# Editing a nanobody against a Sulfolobales thioredoxin

Target thioredoxin: MKAKKLILVTSESHPSHKAFLKVTEDLSKELNIEKEIKIEDYSFLTDYGEKDDFGMPFLPQLLIQTEDGKIIPVLTQMPFNQKLQPDPEKGKEEALNKIKNIT

Starting nanobody: EVKLVESGGGLVQPGGSLRLSCAASGFSIRRFQLAWYRQTPGKQRDLVADITSGGTTTYGDSVKGRFTISRDNTKNTVYLQMNSLKPEDTAVYYCTAVYFSESPSGEYEVSWGQGTQVTVSS

Numbering runs sequentially along each chain, not by an antibody scheme. The target's site has a hydrophobic loop patch (P79, F80, L84), an acidic loop (E50 to D53) and a helix bearing K90 and E94. At the start, the binder's CDR1 reaches the acidic loop, CDR2 meets the helix, and CDR3 covers much of the patch.

All structures and outcomes here are computed predictions, untested by experiment. Each step edits the best design so far and is compared with it.

## Step 1: S28→N

Is S28→N in CDR1 a good or bad idea for binding?

Result: Neither, really; predicted binding holds steady. Serine hydrogen-bonds to target D53, whereas asparagine only grazes it, which suggests that this bond contributes little. S28 stays.

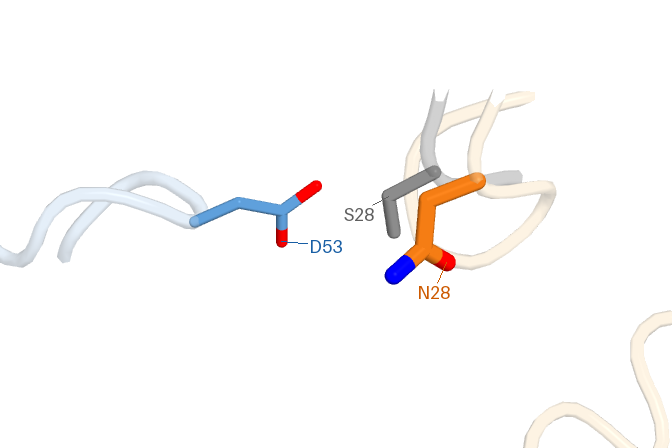
S28→N beside target D53, with the old side chain gray, the new one orange and the target blue. Each close-up shows one of several predicted models, with close polar atoms joined by dashes; some don't hold up in repeat predictions, and the text doesn't count them.

## Step 2: R31→I and G54→Y

Would you expect R31→I in CDR1 and G54→Y in CDR2 to help engage the target?

Result: No, they should hinder engagement, and both are dropped. Beforehand, R31 rests against target F58 and the G54 backbone hydrogen-bonds to target E94. The variant cannot be placed reliably, so its contacts are unknown. Tyrosine may crowd the helix where glycine fits, but neither edit is tested alone.

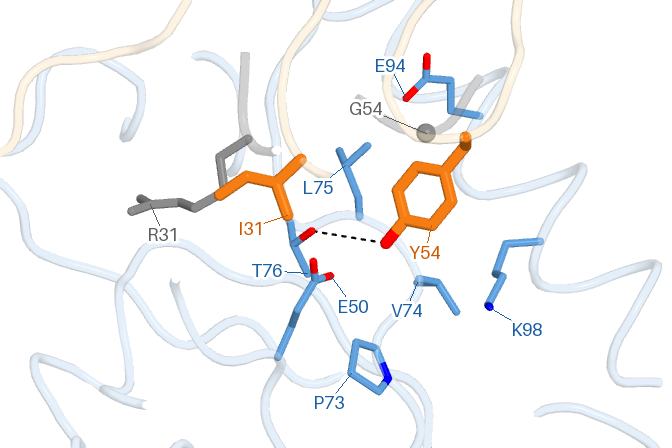
G54→Y and R31→I, with target residues including E50, T76, E94 and K98.

## Step 3: D50→Y and S53→N

Are the CDR2 edits D50→Y and S53→N enhancing, neutral or detrimental for affinity?

Result: Detrimental, by prediction, so neither is kept. D50 forms a salt bridge with target K90, while S53 only brushes target Q77. No trustworthy arrangement emerges for the variant. Tyrosine cannot supply aspartate's charge, a plausible cause, though S53→N may contribute.

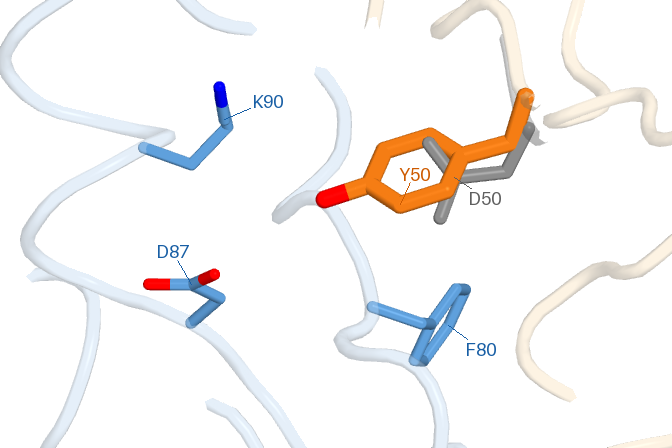
D50→Y with target F80, D87 and K90.

## Step 4: Y108→K

Does Y108→K in CDR3 weaken the interaction?

Result: No, the predicted interaction tightens greatly, and K108 is carried forward. Like tyrosine, lysine lies against target F80 and hydrogen-bonds to the backbone of target L84, though it gives up packing on L84 here. Nearby, binder F100 gains contact with target H14 and a backbone hydrogen bond to target Q77, and the backbone of binder S101 bonds to H14. The slimmer, flexible side chain may let CDR3 settle more closely.

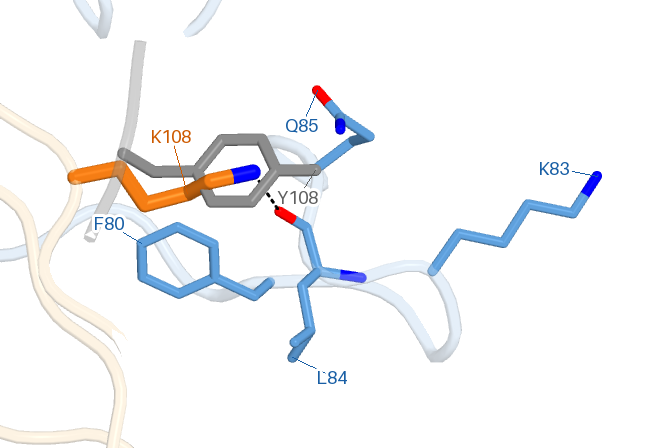
Y108→K with target F80, K83, L84 and Q85.

## Step 5: S28→I and Q33→W

Rate S28→I with Q33→W, both in CDR1: helps, hurts or neutral?

Result: The pair helps predicted binding, and both are kept. Position 28 hardly meets target D53 before or after. Q33 touches target F80 and hydrogen-bonds to its backbone; tryptophan loses that bond but spreads across target P79, F80 and L84. Binder T56 also gains contacts along the target helix, while binder T58 loses its hydrogen bond to target K90. A broad ring covering the hydrophobic patch is the likeliest explanation, although the edits are not separated.

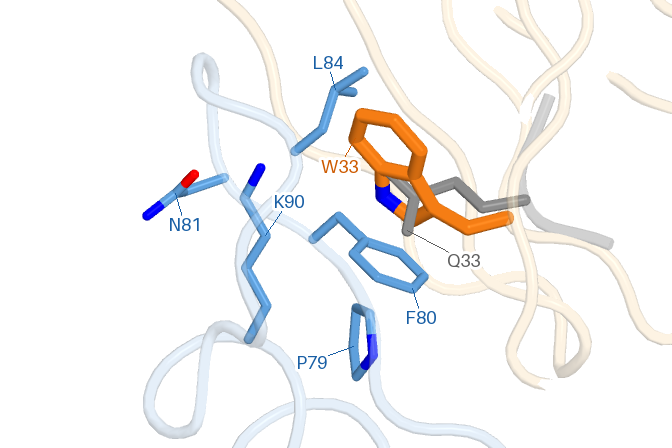
Q33→W with target P79, F80, N81, L84 and K90.

## Step 6: S101→G

S101→G in CDR3: good idea or bad idea for binding?

Result: Neither; modelled binding stays about level. Serine and glycine both merely skim target H14, so the side chain seems to offer little to lose. S101 remains.

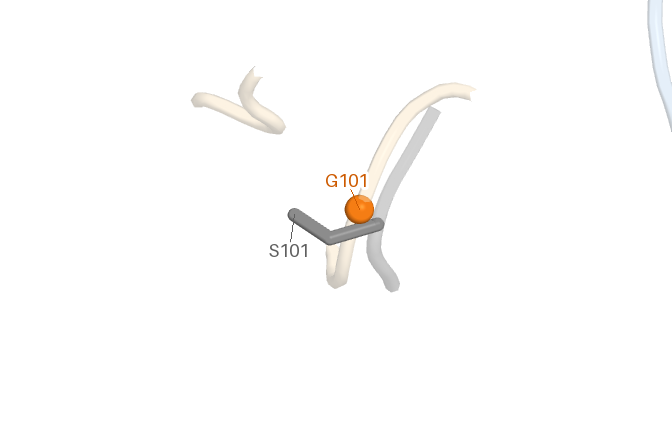
S101→G, with no target residue close enough to draw.

## Step 7: T52→V

Would you expect T52→V in CDR2 to help engagement?

Result: No, it should hinder engagement severely, so T52 stays. Valine has nearly threonine's shape and still sits against target P79 and E94, but it lacks the hydroxyl that hydrogen-bonds to E94. Leaving that carboxylate beside a nonpolar group is probably costly. CDR3 also loses contacts with target Q77 and F80.

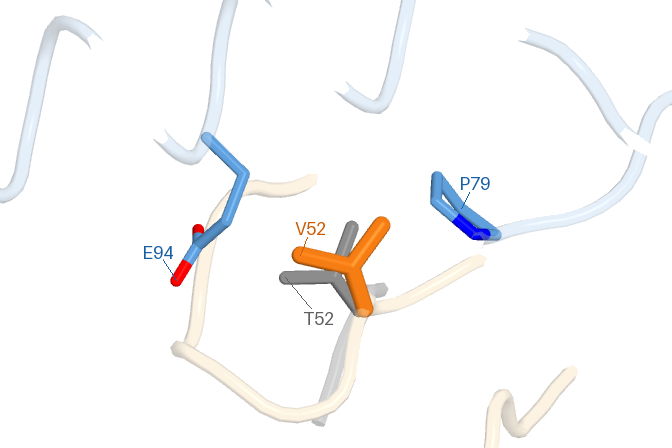
T52→V with target P79 and E94.

## Step 8: F100→M and S105→K

Classify the effect of F100→M and S105→K in CDR3: enhancing, neutral or detrimental?

Result: Neutral for computed affinity, and neither is adopted. Methionine keeps phenylalanine's packing against target P15 and F80 and its backbone bond to target Q77, but loses target H14, S16 and P86. Position 105 stays peripheral. A flexible hydrophobic chain may cover the part of this surface that matters most.

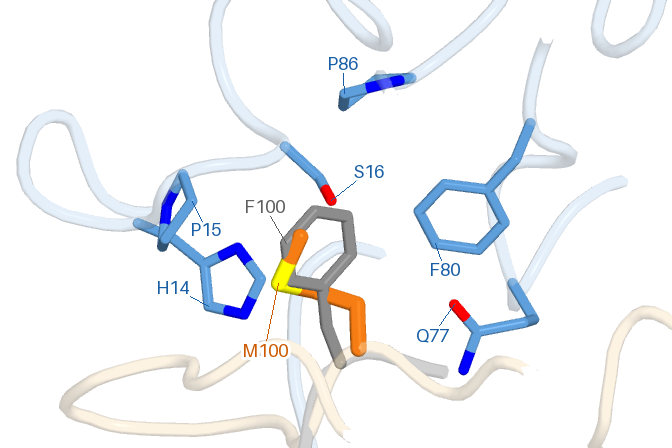
F100→M with target H14, P15, S16, Q77, F80 and P86.

## Step 9: W33→R and T57→V

Do W33→R in CDR1 and T57→V in CDR2 weaken the interaction?

Result: Yes, the predicted interaction weakens sharply, and both are discarded. W33 covers target P79, F80 and L84, whereas T57 scarcely reaches target E93. The variant has no dependable placement to inspect. Putting a charge on the hydrophobic patch is the likelier problem, but T57→V cannot be excluded.

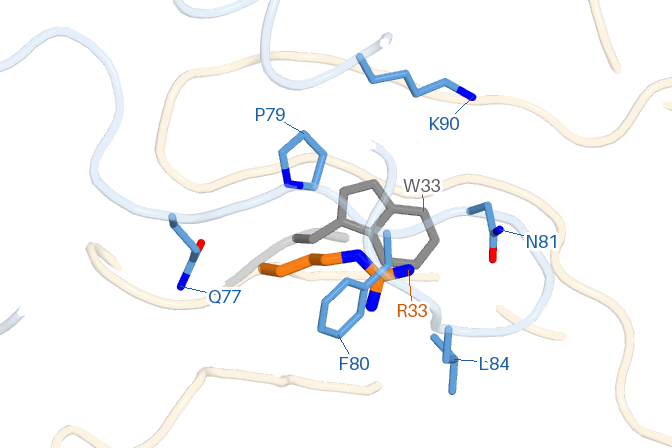
W33→R with target residues including P79, F80, L84 and K90.

## Step 10: Y99→R

Rate Y99→R in CDR3: helps, hurts or neutral?

Result: It helps modelled binding, and R99 is carried forward. Tyrosine leans on target Q77, while arginine only grazes Q77 and F80. Binder R31 and S53 now pack against Q77, and binder V98 replaces V110 against target L84, although binder F100 loses its backbone bond to Q77. The benefit may be indirect, since arginine's own contacts do not explain it.

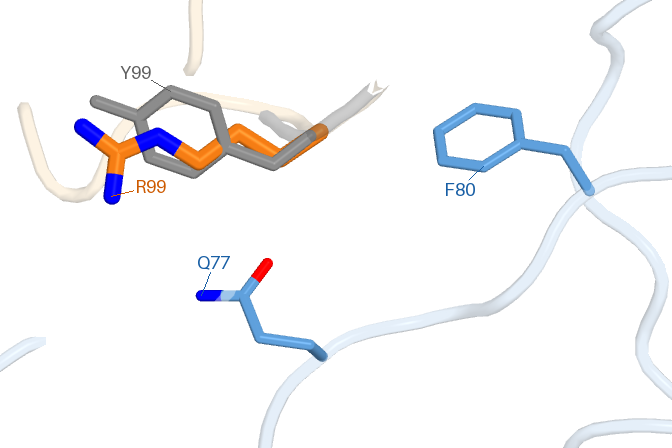
Y99→R with target Q77 and F80.

## Step 11: T56→I

Is T56→I in CDR2 a good or bad idea?

Result: Neither, really; predicted binding is about the same, and T56 stays. Both residues lie against target E93 and E94, and isoleucine trades a hydrogen bond to target N97 for packing against it. Unlike the hydroxyl of binder T52, this one appears replaceable.

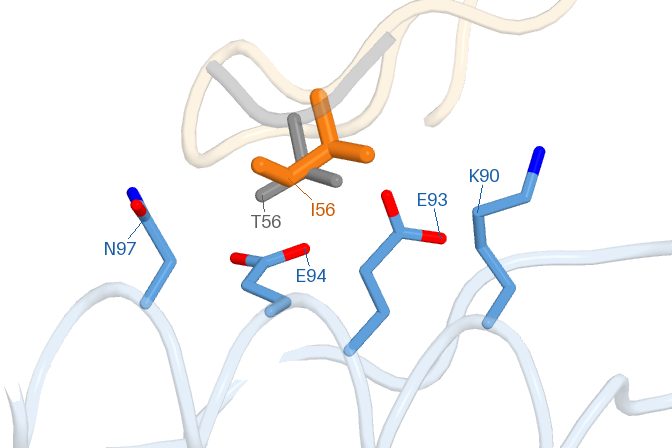
T56→I with target K90, E93, E94 and N97.

## Step 12: R31→K and P104→M

Would you expect R31→K in CDR1 and P104→M in CDR3 to help engagement?

Result: No, predicted engagement seems unaffected, and neither is kept. Arginine forms a salt bridge with target D53 and contacts target D52, F58 and Q77. Lysine keeps Q77, pairs with target E50 instead and bonds to the backbone of target K51, perhaps an even exchange. Position 104 barely reaches the target either way, while binder E102 ends up near the like charges of target E50 and D53.

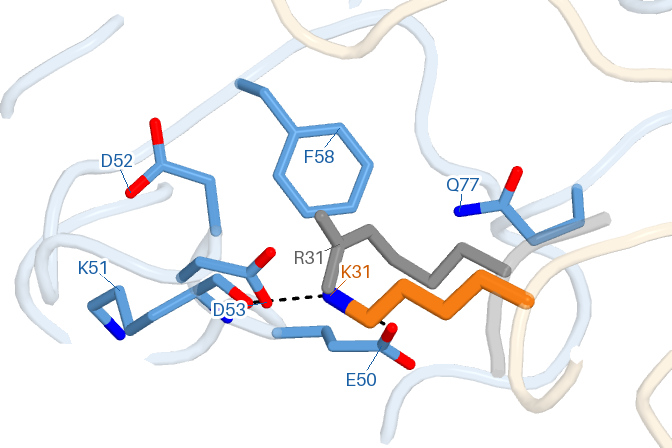
R31→K with target E50 to D53, F58 and Q77.

## Step 13: R30→K and W33→Y

Classify R30→K with W33→Y in CDR1: enhancing, neutral or detrimental?

Result: Detrimental to predicted affinity, so R30 and W33 remain. Lysine keeps the charge but loses arginine's salt bridge to target D53 and finds no lasting partner. Tyrosine retains target P79 and F80 and bonds to the F80 backbone, but no longer reaches target L84. Either loss could explain the decline.

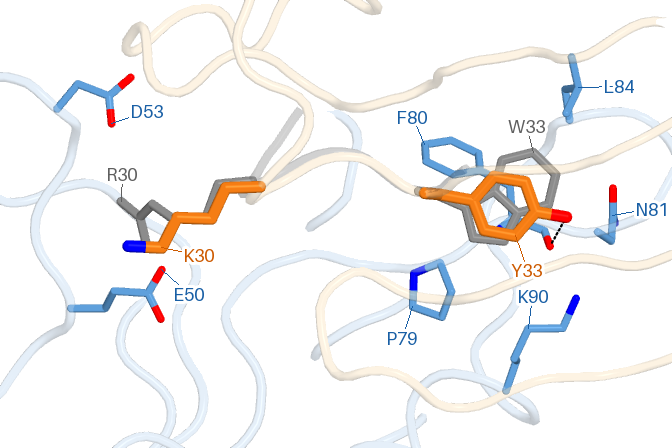
W33→Y and R30→K, with target residues including D53, P79, F80 and L84.

## Step 14: R99→N

Does R99→N in CDR3 weaken the interaction?

Result: Yes, it weakens the modelled interaction, and R99 stays. Asparagine gains a hydrogen bond to target Q77, which arginine hardly touches. However, binder R31 and E102 lose their contacts with Q77, and E102 also leaves target F58. As in step 10, arginine may act through its neighbours.

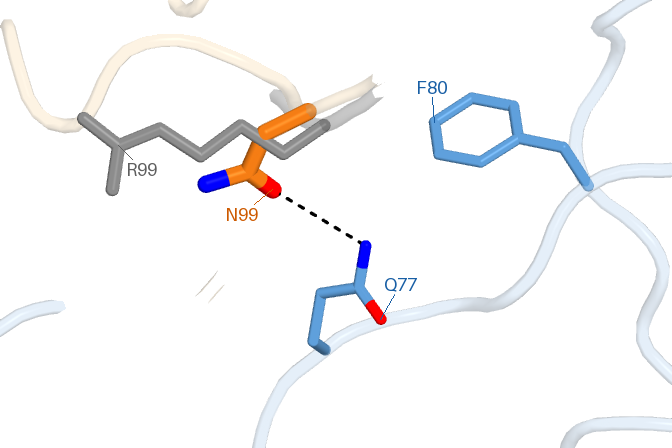
R99→N with target Q77 and F80.

## Step 15: R31→G and S105→R

Rate R31→G in CDR1 with S105→R in CDR3: helps, hurts or neutral?

Result: Neutral in the prediction, and neither is adopted. Glycine gives up the salt bridge to target D53 and the packing around it, while position 105 still just brushes target P15. The contacts do not explain why so little changes. R31 may matter less than it appears to, which would point toward G54→Y as the trouble in step 2.

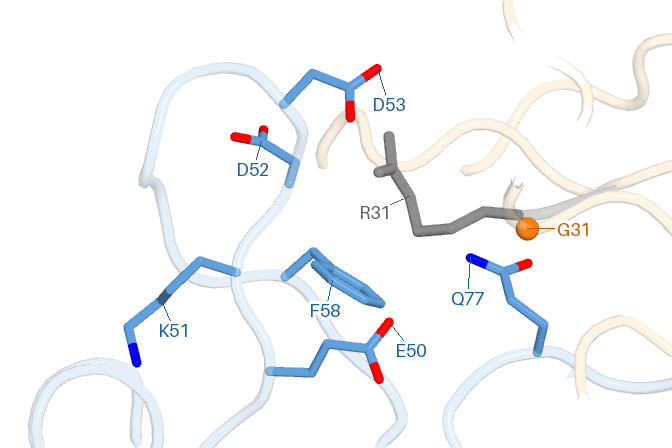
R31→G with target E50 to D53, F58 and Q77.

## Step 16: R30→S and G106→V

R30→S in CDR1 with G106→V in CDR3: good idea or bad idea?

Result: Bad idea; predicted binding drops, and both are discarded. Serine loses the salt bridge to target D53, and valine loses glycine's faint contact with target H14 and P15. Binder E102 also lets go of target D52, F58 and Q77. Together with step 13, this suggests that R30 matters, although valine could also distort CDR3.

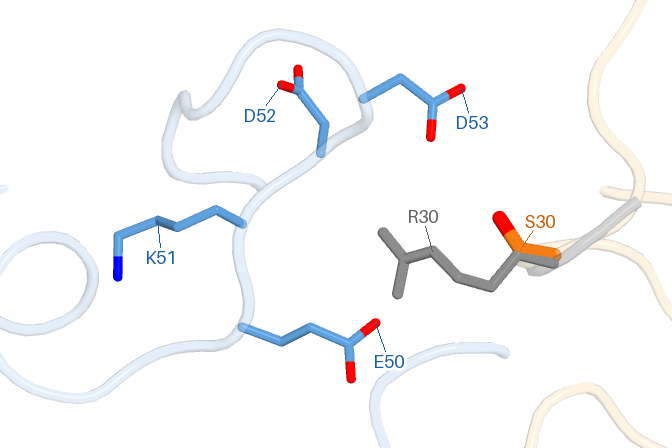
R30→S with target E50, K51, D52 and D53.

## The overall best design

The best design carries S28→I, Q33→W, Y99→R and Y108→K. It is predicted to bind far better than the start, with a confidently modelled interface.

Final nanobody: EVKLVESGGGLVQPGGSLRLSCAASGFIIRRFWLAWYRQTPGKQRDLVADITSGGTTTYGDSVKGRFTISRDNTKNTVYLQMNSLKPEDTAVYYCTAVRFSESPSGEKEVSWGQGTQVTVSS

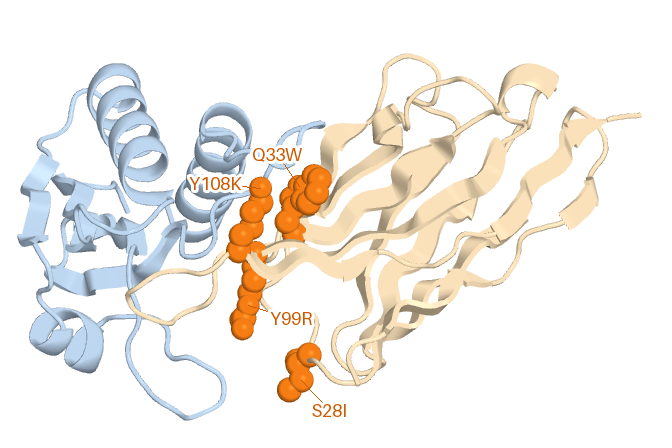
The whole final complex, with the target pale blue, the binder pale orange and side chains that differ from the start as orange spheres.

## What this target wants from a binder

The clearest lessons come from single edits. The predictions favor threonine at binder position 52, offering a hydroxyl to target E94; lysine over tyrosine at 108, beside target F80 and L84; and arginine over tyrosine or asparagine at 99, despite its scant direct contact.

Paired edits give less certain support to tryptophan at binder position 33 on the hydrophobic patch, arginine at 30 facing target D53, aspartate at 50 facing target K90, and glycine at 54 beside the helix. Binder position 100 appears to accept either phenylalanine or methionine, and positions 28, 31, 56, 101, 104 and 105 show room for variation.

The predictions argue against removing the hydroxyl at binder position 52 and, more tentatively, against a charge at 33, bulky rings at 50 or 54, or a shorter side chain at 30.